The target was 6,7-dimethyl-8-ribityllumazine synthase from Chlamydia trachomatis serovar A.

Target sequence: MKPLKGCPVAKDVRVAIVGSCFNSPIADRLVAGAQETFFDFGGDPSSLTIVRVPGAFEIPCAIKKLLSTSGQFHAVVACGVLIQGETSHYEHIADSVAAGVSRLSLDFCLPITFSVITAPNMEAAWERAGIKGPNLGASGMKTALEMASLFSLIGKE

Starting minibinder sequence: MSLEERKKEFDETLSEAKEKLPLEEVLKFIAEMMVYYSNIHPNQEELLEYMKDVIKELAKEVDSDEEELYERVMKLASEYVKRGYYR

The predicted pose of the binder on its target:
């Protein structure tokens, strides 16, 4: 018996991207990277929903509202940017968002990937949006598609 | 971070951005960094003057009019100020 393994295939897959910091160039790059990855793996534009929220802290409640009231989704990609200010509280916000997203994934039995940049300064944030490495939003979408595929295999038969 | 450390980090990231990204995306990077430096950094004036020098050099590299390029960056920066800060 071979192990079950998902593939990044977006045909017939419905995905939501929930991105913070509307009209922010870094956050926009994460959302665009996720969106382009969805299309690169065969996604239909009508099967992609994009929701924008003011800040990263609003991501979990927006996901909960979306999953509770809107159509069926196979996966969610959470995109956000948190940059350290004069206080160091941004790490607590990042941990809270990650915990909220993880809980929602379990409660709804649905893959929700976490593409939230946490950076000590703006320079570092830009690097993680696809300049000195992969676009974190694109990576999150690829993982979301792999998990959606895996979920379609689990429980068959 | 010191002024010199900030300039070094900016220069390294700009170099990578110019190699990997189309000009419009490089301008978005510069514009956002100008807004960032103008709002929360103690070396505001020095960094903003440095950003003007960066735009001047970029205009030479891409054979573009310096004033036109500067105006494109400032238009983007004004949009980002209206948007607010990352949180």

All structures were predicted, and all effects were judged from computed interface scores rather than measured in the laboratory.

The first candidate changed the binder's glutamate 25 to leucine, glutamate 32 to glutamine and arginine 87 to tyrosine. Glu25 had grazed target Arg29, Glu32 had hydrogen-bonded to target Trp126, and Arg87 had formed a salt bridge with target Glu58. The candidate was far inferior by the score and could not be placed reliably. Removing these charges may have cost polar pairings. The starting design remained the parent sequence.

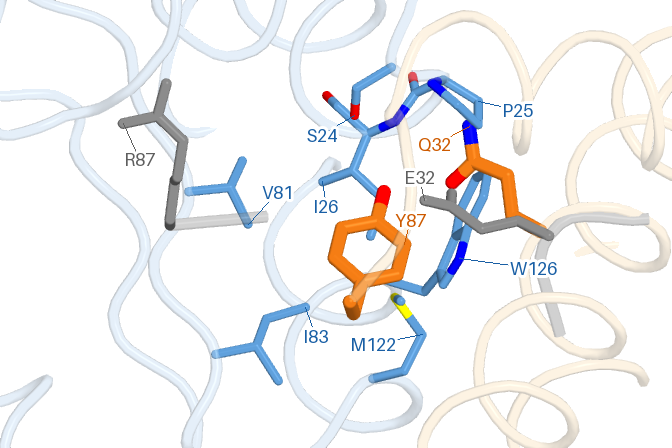
Arginine 87 to tyrosine and glutamate 32 to glutamine, overlaid on the earlier pose near target Pro25, Ile83 and Trp126, with old side chains gray, new ones orange and target residues blue. Here and below, any dashes link polar atoms that lie close in one sampled model; only those that persist from model to model count as bonds in the text.

Next came glutamate 16 to leucine, tyrosine 36 to tryptophan and tyrosine 85 to methionine. Glu16 had rested on target Ile131 and Lys132, Tyr36 on target Met122, and Tyr85 had no lasting partner. The combination was predicted to be beneficial and became the parent sequence. Leu16 kept the same neighbors, Trp36 also reached target Ile83 and Asn121, and Met85 stayed free. Greater nonpolar coverage plausibly helped, although no single substitution could be credited.

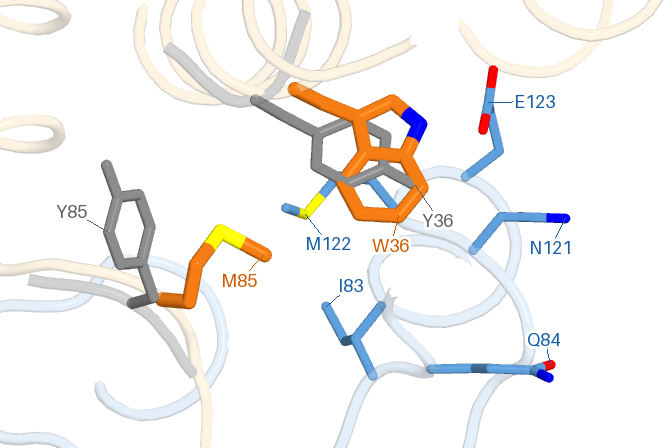
Tyrosine 36 to tryptophan and tyrosine 85 to methionine, with target Ile83, Asn121 and Met122.

Glutamate 9 to aspartate, phenylalanine 29 to tyrosine and arginine 83 to histidine altered residues lying against target Glu123, Trp126 and Ser24, respectively. The predicted effect was strongly deleterious. Asp9 and Tyr29 retained their partners, but His83 had none, perhaps because histidine lacks arginine's reach.

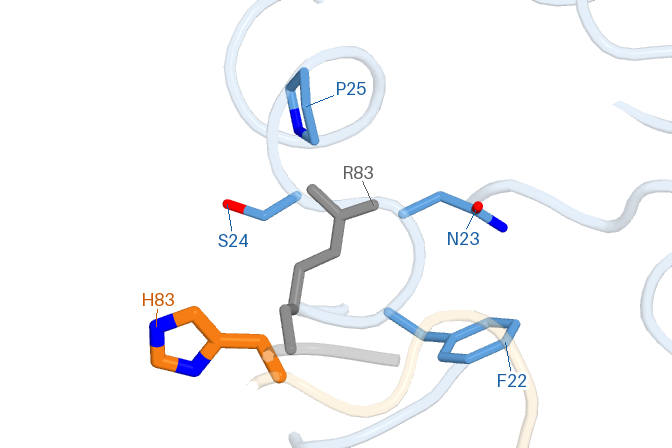
Arginine 83 to histidine, beside target Asn23 and Ser24.

Phenylalanine 10 to methionine was paired with tyrosine 86 to leucine. Phe10 had only brushed target Glu123, whereas Tyr86 had nestled among target Cys21, Ser24, Ile26, Val81, Ile83 and Met122. By the score, the pair was greatly inferior. Met10 settled against Glu123, but Leu86 merely skimmed target Asn23, suggesting that leucine could not fill the space the ring had occupied.

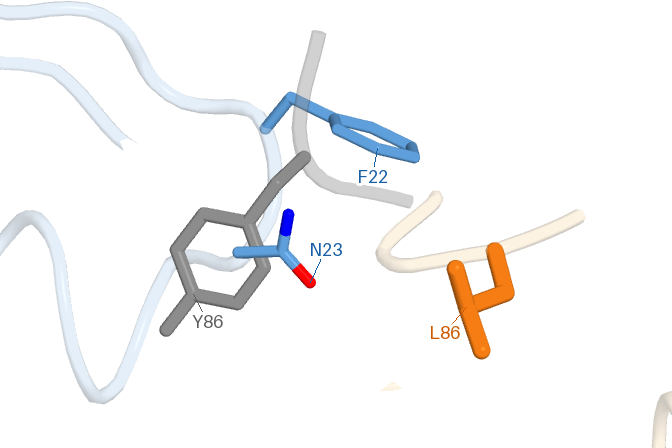
Tyrosine 86 to leucine near target Phe22 and Asn23, with the old binder overlaid on the new pose.

Phenylalanine 10 to isoleucine and alanine 17 to leucine involved residues in marginal contact with target Glu123 and Ile131, respectively. They were predicted to be highly deleterious and left the binding geometry uncertain. Such faint contacts did not explain the result, though packing within the binder may have suffered.

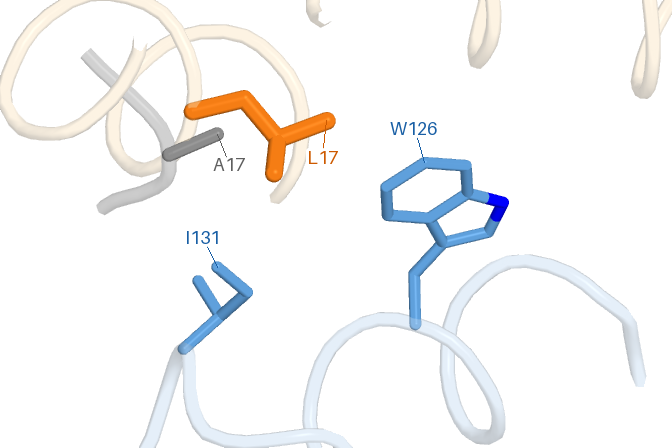
Alanine 17 to leucine, near target Trp126 and Ile131.

Another candidate combined lysine 28 to glutamine with arginine 83 to tyrosine, where the old side chains had leaned on target Pro25 and Ser24, respectively. It proved far inferior by the score, with no dependable placement. Both substitutions removed positive charge, possibly a disadvantage near target Asp28.

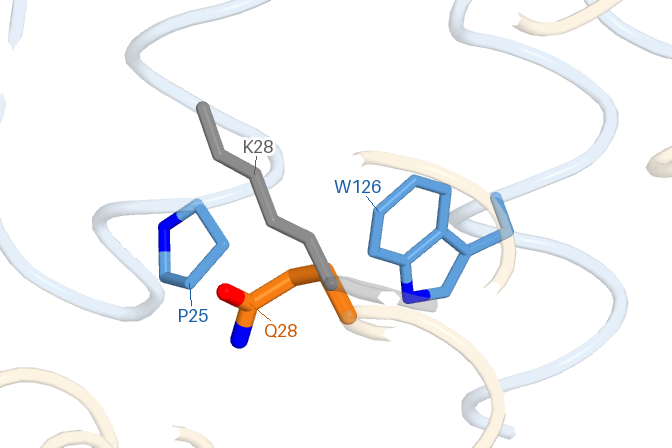
Lysine 28 to glutamine, with target Pro25 and Trp126.

Glutamate 9 to aspartate was then joined by glutamate 25 to aspartate and phenylalanine 29 to serine. The original residues had touched target Glu123, formed a salt bridge with target Arg29 and lain against target Trp126, respectively. A severely deleterious effect was predicted, and no trustworthy complex emerged. Shorter side chains may have failed to span the interface, and serine offered little to cover an indole ring.

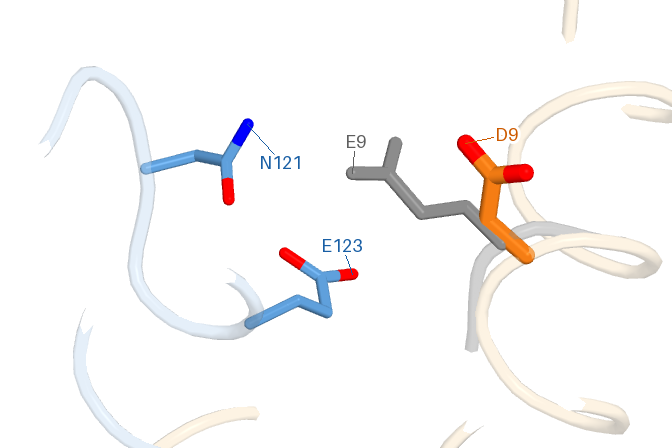
Glutamate 9 to aspartate, overlaid on the earlier pose near target Asn121 and Glu123.

Lysine 20 to phenylalanine, arginine 83 to leucine and tyrosine 86 to methionine were made together. Lys20 had lain on target Ile131 and Arg83 on target Ser24, while Tyr86 had filled the site around target Ile26 and Ile83. This candidate was much inferior by the score and had no credible docking position. Loss of the Tyr86 ring was again a possible cause.

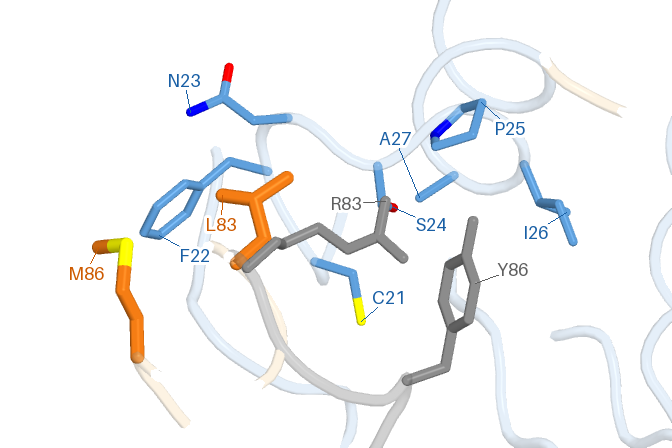
Tyrosine 86 to methionine and arginine 83 to leucine, overlaid on the earlier pose along target Cys21 to Ala27.

Threonine 13 to isoleucine accompanied arginine 87 to glutamine. Thr13 had hydrogen-bonded to target Glu127, and Arg87 had paired with target Glu58. The substitutions were predicted to be deleterious. Ile13 touched target Glu123, Glu127 and Ile131 but could offer no side-chain hydrogen bond, while Gln87 only grazed target Cys21. Neighboring binder Tyr86 also lost contacts, so the added nonpolar surface apparently failed to compensate.

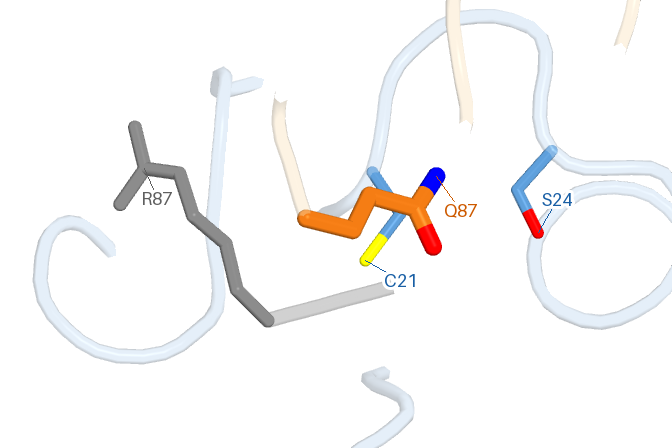
Arginine 87 to glutamine near target Cys21 and Ser24, with the old binder overlaid on the new pose.

Phenylalanine 10 to serine was tested with glutamate 32 to isoleucine. Phe10 had been peripheral to target Glu123, while Glu32 had contacted target Pro25 and Met122 and hydrogen-bonded to Trp126. The score showed the candidate to be far inferior, and its orientation was unresolved. Isoleucine could not preserve that hydrogen bond, although every candidate lacking Phe10 had also fared badly.

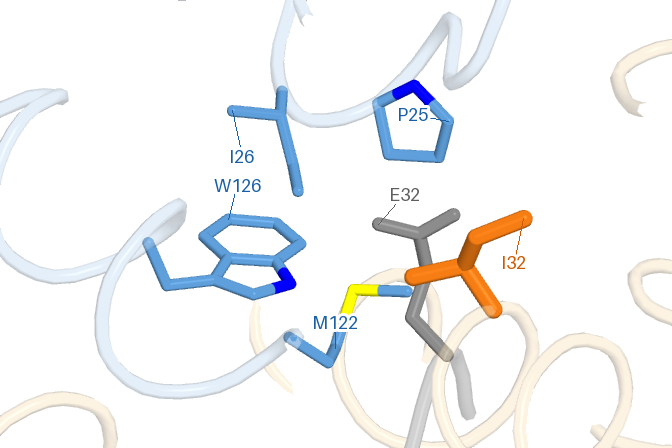
Glutamate 32 to isoleucine, among target Pro25, Met122 and Trp126.

Lysine 20 to leucine and arginine 83 to phenylalanine replaced the residues resting on target Ile131 and Ser24. The prediction was strongly deleterious, without a convincing arrangement of the chains. These sites may prefer long, flexible, charged side chains, though neither was tested alone.

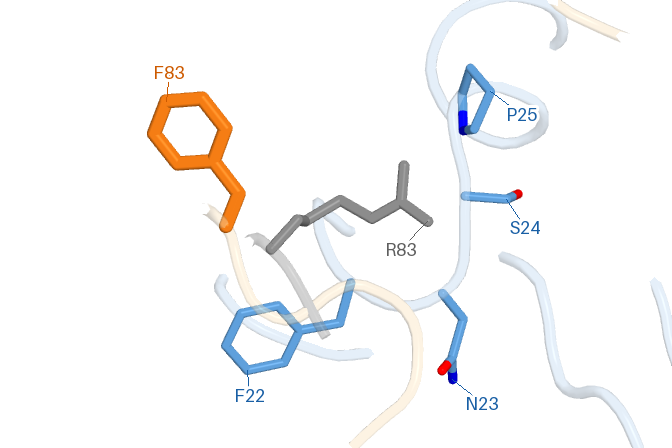
Arginine 83 to phenylalanine, beside target Asn23, Ser24 and Pro25.

Proline 22 to serine changed a loop residue with no stable target partner, and glutamate 32 to serine shortened the residue bonded to target Trp126. This candidate was superior by the score and became the parent sequence. Ser22 remained free, and Ser32 kept the hydrogen bond. Binder Gly84 and Tyr86 gained backbone hydrogen bonds to target Asn23, and binder Met85 reached target Met122. A smaller polar residue at 32 may have let the binder's tail settle differently, though Ser22 could also have contributed.

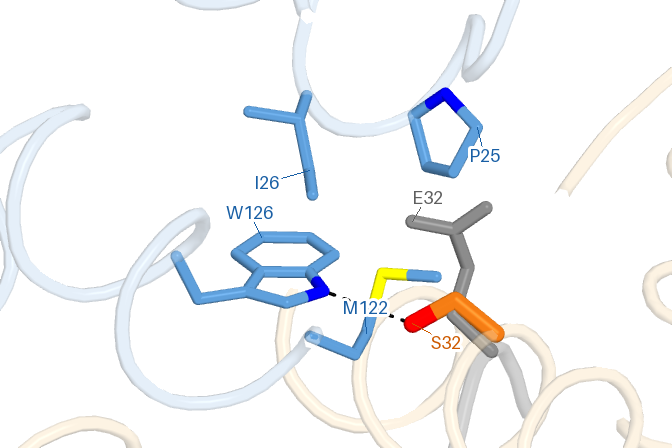
Glutamate 32 to serine, with target Pro25, Met122 and Trp126.

Lysine 28 to arginine and histidine 41 to phenylalanine concerned residues that just reached target Trp126 and Glu86, respectively. Together they were predicted to be deleterious. Arg28 remained marginal and Phe41 found no partner. Binder Thr13 lost its hydrogen bond to target Glu127, which perhaps outweighed a new salt bridge between binder Arg83 and target Asp28.

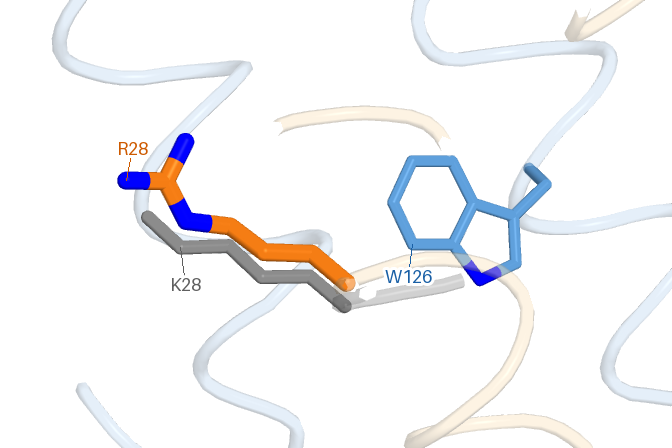
Lysine 28 to arginine, near target Trp126.

Alanine 17 to methionine, phenylalanine 29 to methionine and arginine 87 to methionine followed. Phe29 had covered target Trp126, while Ala17 and Arg87 had lightly touched target Ile131 and Phe22, respectively. The candidate was inferior by the score. Met17 reached Trp126 and Ile131, Met29 stayed on Trp126, and Met87 still only brushed Phe22. A flexible chain may have matched the target's flat indole less well than a phenyl ring.

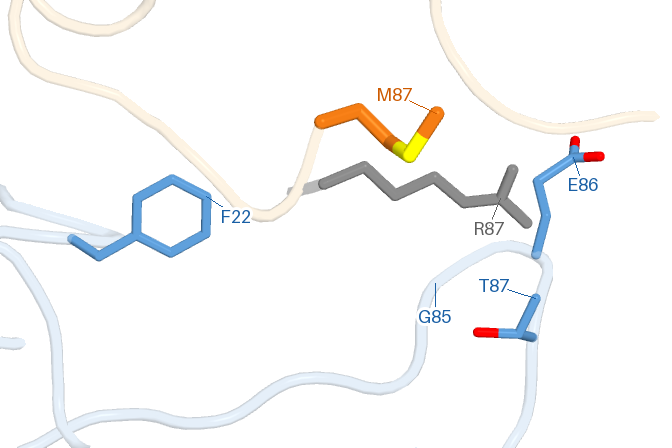
Arginine 87 to methionine, with target Phe22, Gly85 and Glu86.

Glutamate 9 to methionine was combined with methionine 33 to arginine. Glu9 had hydrogen-bonded to target Asn121 beside the like-charged Glu123, and Met33 had lain across target Met122 and Glu123. The pair was predicted to be highly deleterious, and no reliable complex was obtained. Placing a charge against Met122 may have cost more than relieving the repulsion gained.

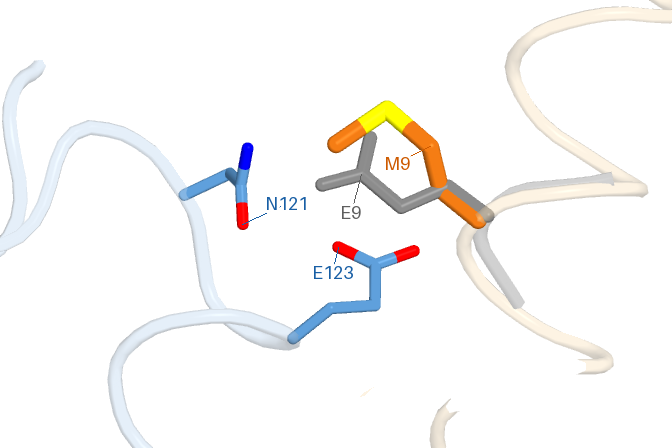
Glutamate 9 to methionine, overlaid on the earlier pose near target Asn121 and Glu123.

Leucine 16 to isoleucine and phenylalanine 29 to valine altered the residues covering target Ile131 and Lys132, and target Trp126, respectively. By the score, the candidate was far inferior. Val29 still met Trp126, but Ile16 lost Lys132, and binder Thr13 lost its bond to target Glu127. Both new residues branch near the backbone, which probably suited these helices poorly and limited their reach.

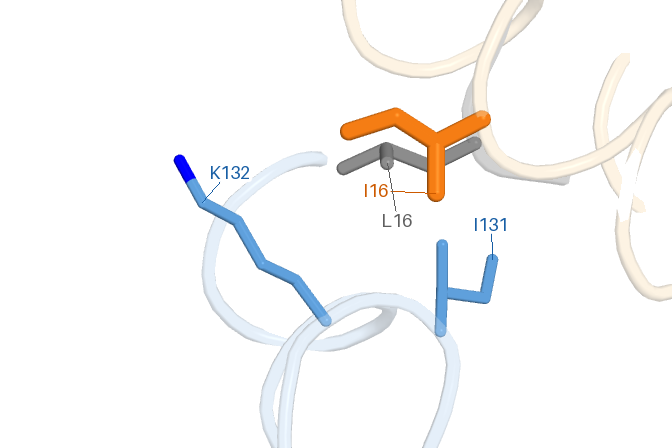
Leucine 16 to isoleucine, with target Ile131 and Lys132.

Glutamate 25 to phenylalanine came with tryptophan 36 to phenylalanine. Glu25 had paired with target Arg29, and Trp36 had spanned target Ile83, Asn121 and Met122. The predicted effect was severely deleterious. Phe25 lay against target Asp28, Arg29 and Ala32 but could form no salt bridge, and Phe36 retained only Met122. Either loss could have been responsible.

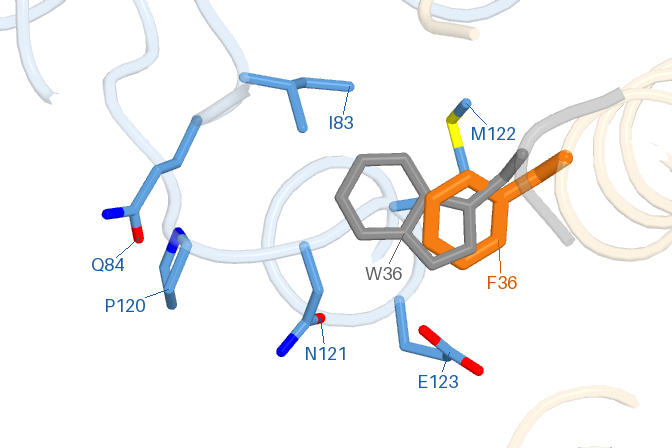
Tryptophan 36 to phenylalanine, near target Ile83, Asn121 and Met122.

Tryptophan 36 to tyrosine, at that same site, was paired with valine 62 to threonine, where the old residue had no persistent target contact. The candidate was superior by the score and became the parent sequence. The restored Tyr36 kept target Asn121 and Met122 while releasing Ile83, and Thr62 stayed off the interface. The contacts did not explain the gain, which could have come from either substitution.

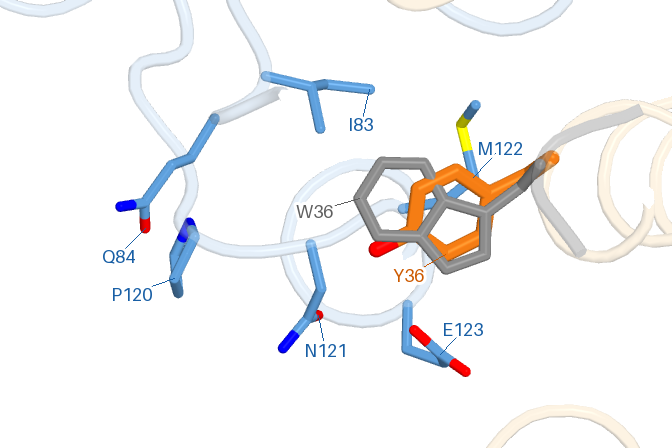
Tryptophan 36 to tyrosine, near target Ile83, Asn121 and Met122.

This was the best design overall, far superior to the start by the score and with a confidently predicted interface. It carried glutamate 16 to leucine, proline 22 to serine, glutamate 32 to serine, valine 62 to threonine and tyrosine 85 to methionine.

Final sequence: MSLEERKKEFDETLSLAKEKLSLEEVLKFIASMMVYYSNIHPNQEELLEYMKDVIKELAKETDSDEEELYERVMKLASEYVKRGMYR

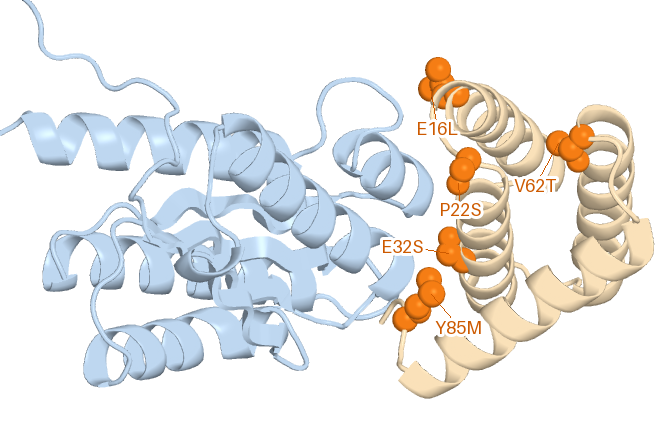
The final complex, with the target pale blue, the binder pale orange and side chains differing from the start as orange spheres.

The predictions favored nonpolar coverage of the target's exposed hydrophobic residues: leucine at binder position 16 on Ile131, phenylalanine at 29 on Trp126, and methionines at 33 and 85 on Met122. Beside these, they favored a small hydrogen-bonding residue at 32 for target Trp126, an aromatic ring with a polar group at 36 for target Asn121 and Met122, and tyrosine at 86 against target Ile83. Polar contacts completed the modelled interface, with binder Glu25 and Arg83 pairing with target Arg29 and Asp28, binder Tyr37 bonding to target Glu123, and the tail's backbone bonding to target Asn23.

Although substitutions were always tested in groups, the predictions argued against replacing binder Phe10, Phe29 or Tyr86, putting a charge at 33, or trading the charges at 20, 25, 83 and 87 for hydrophobic bulk.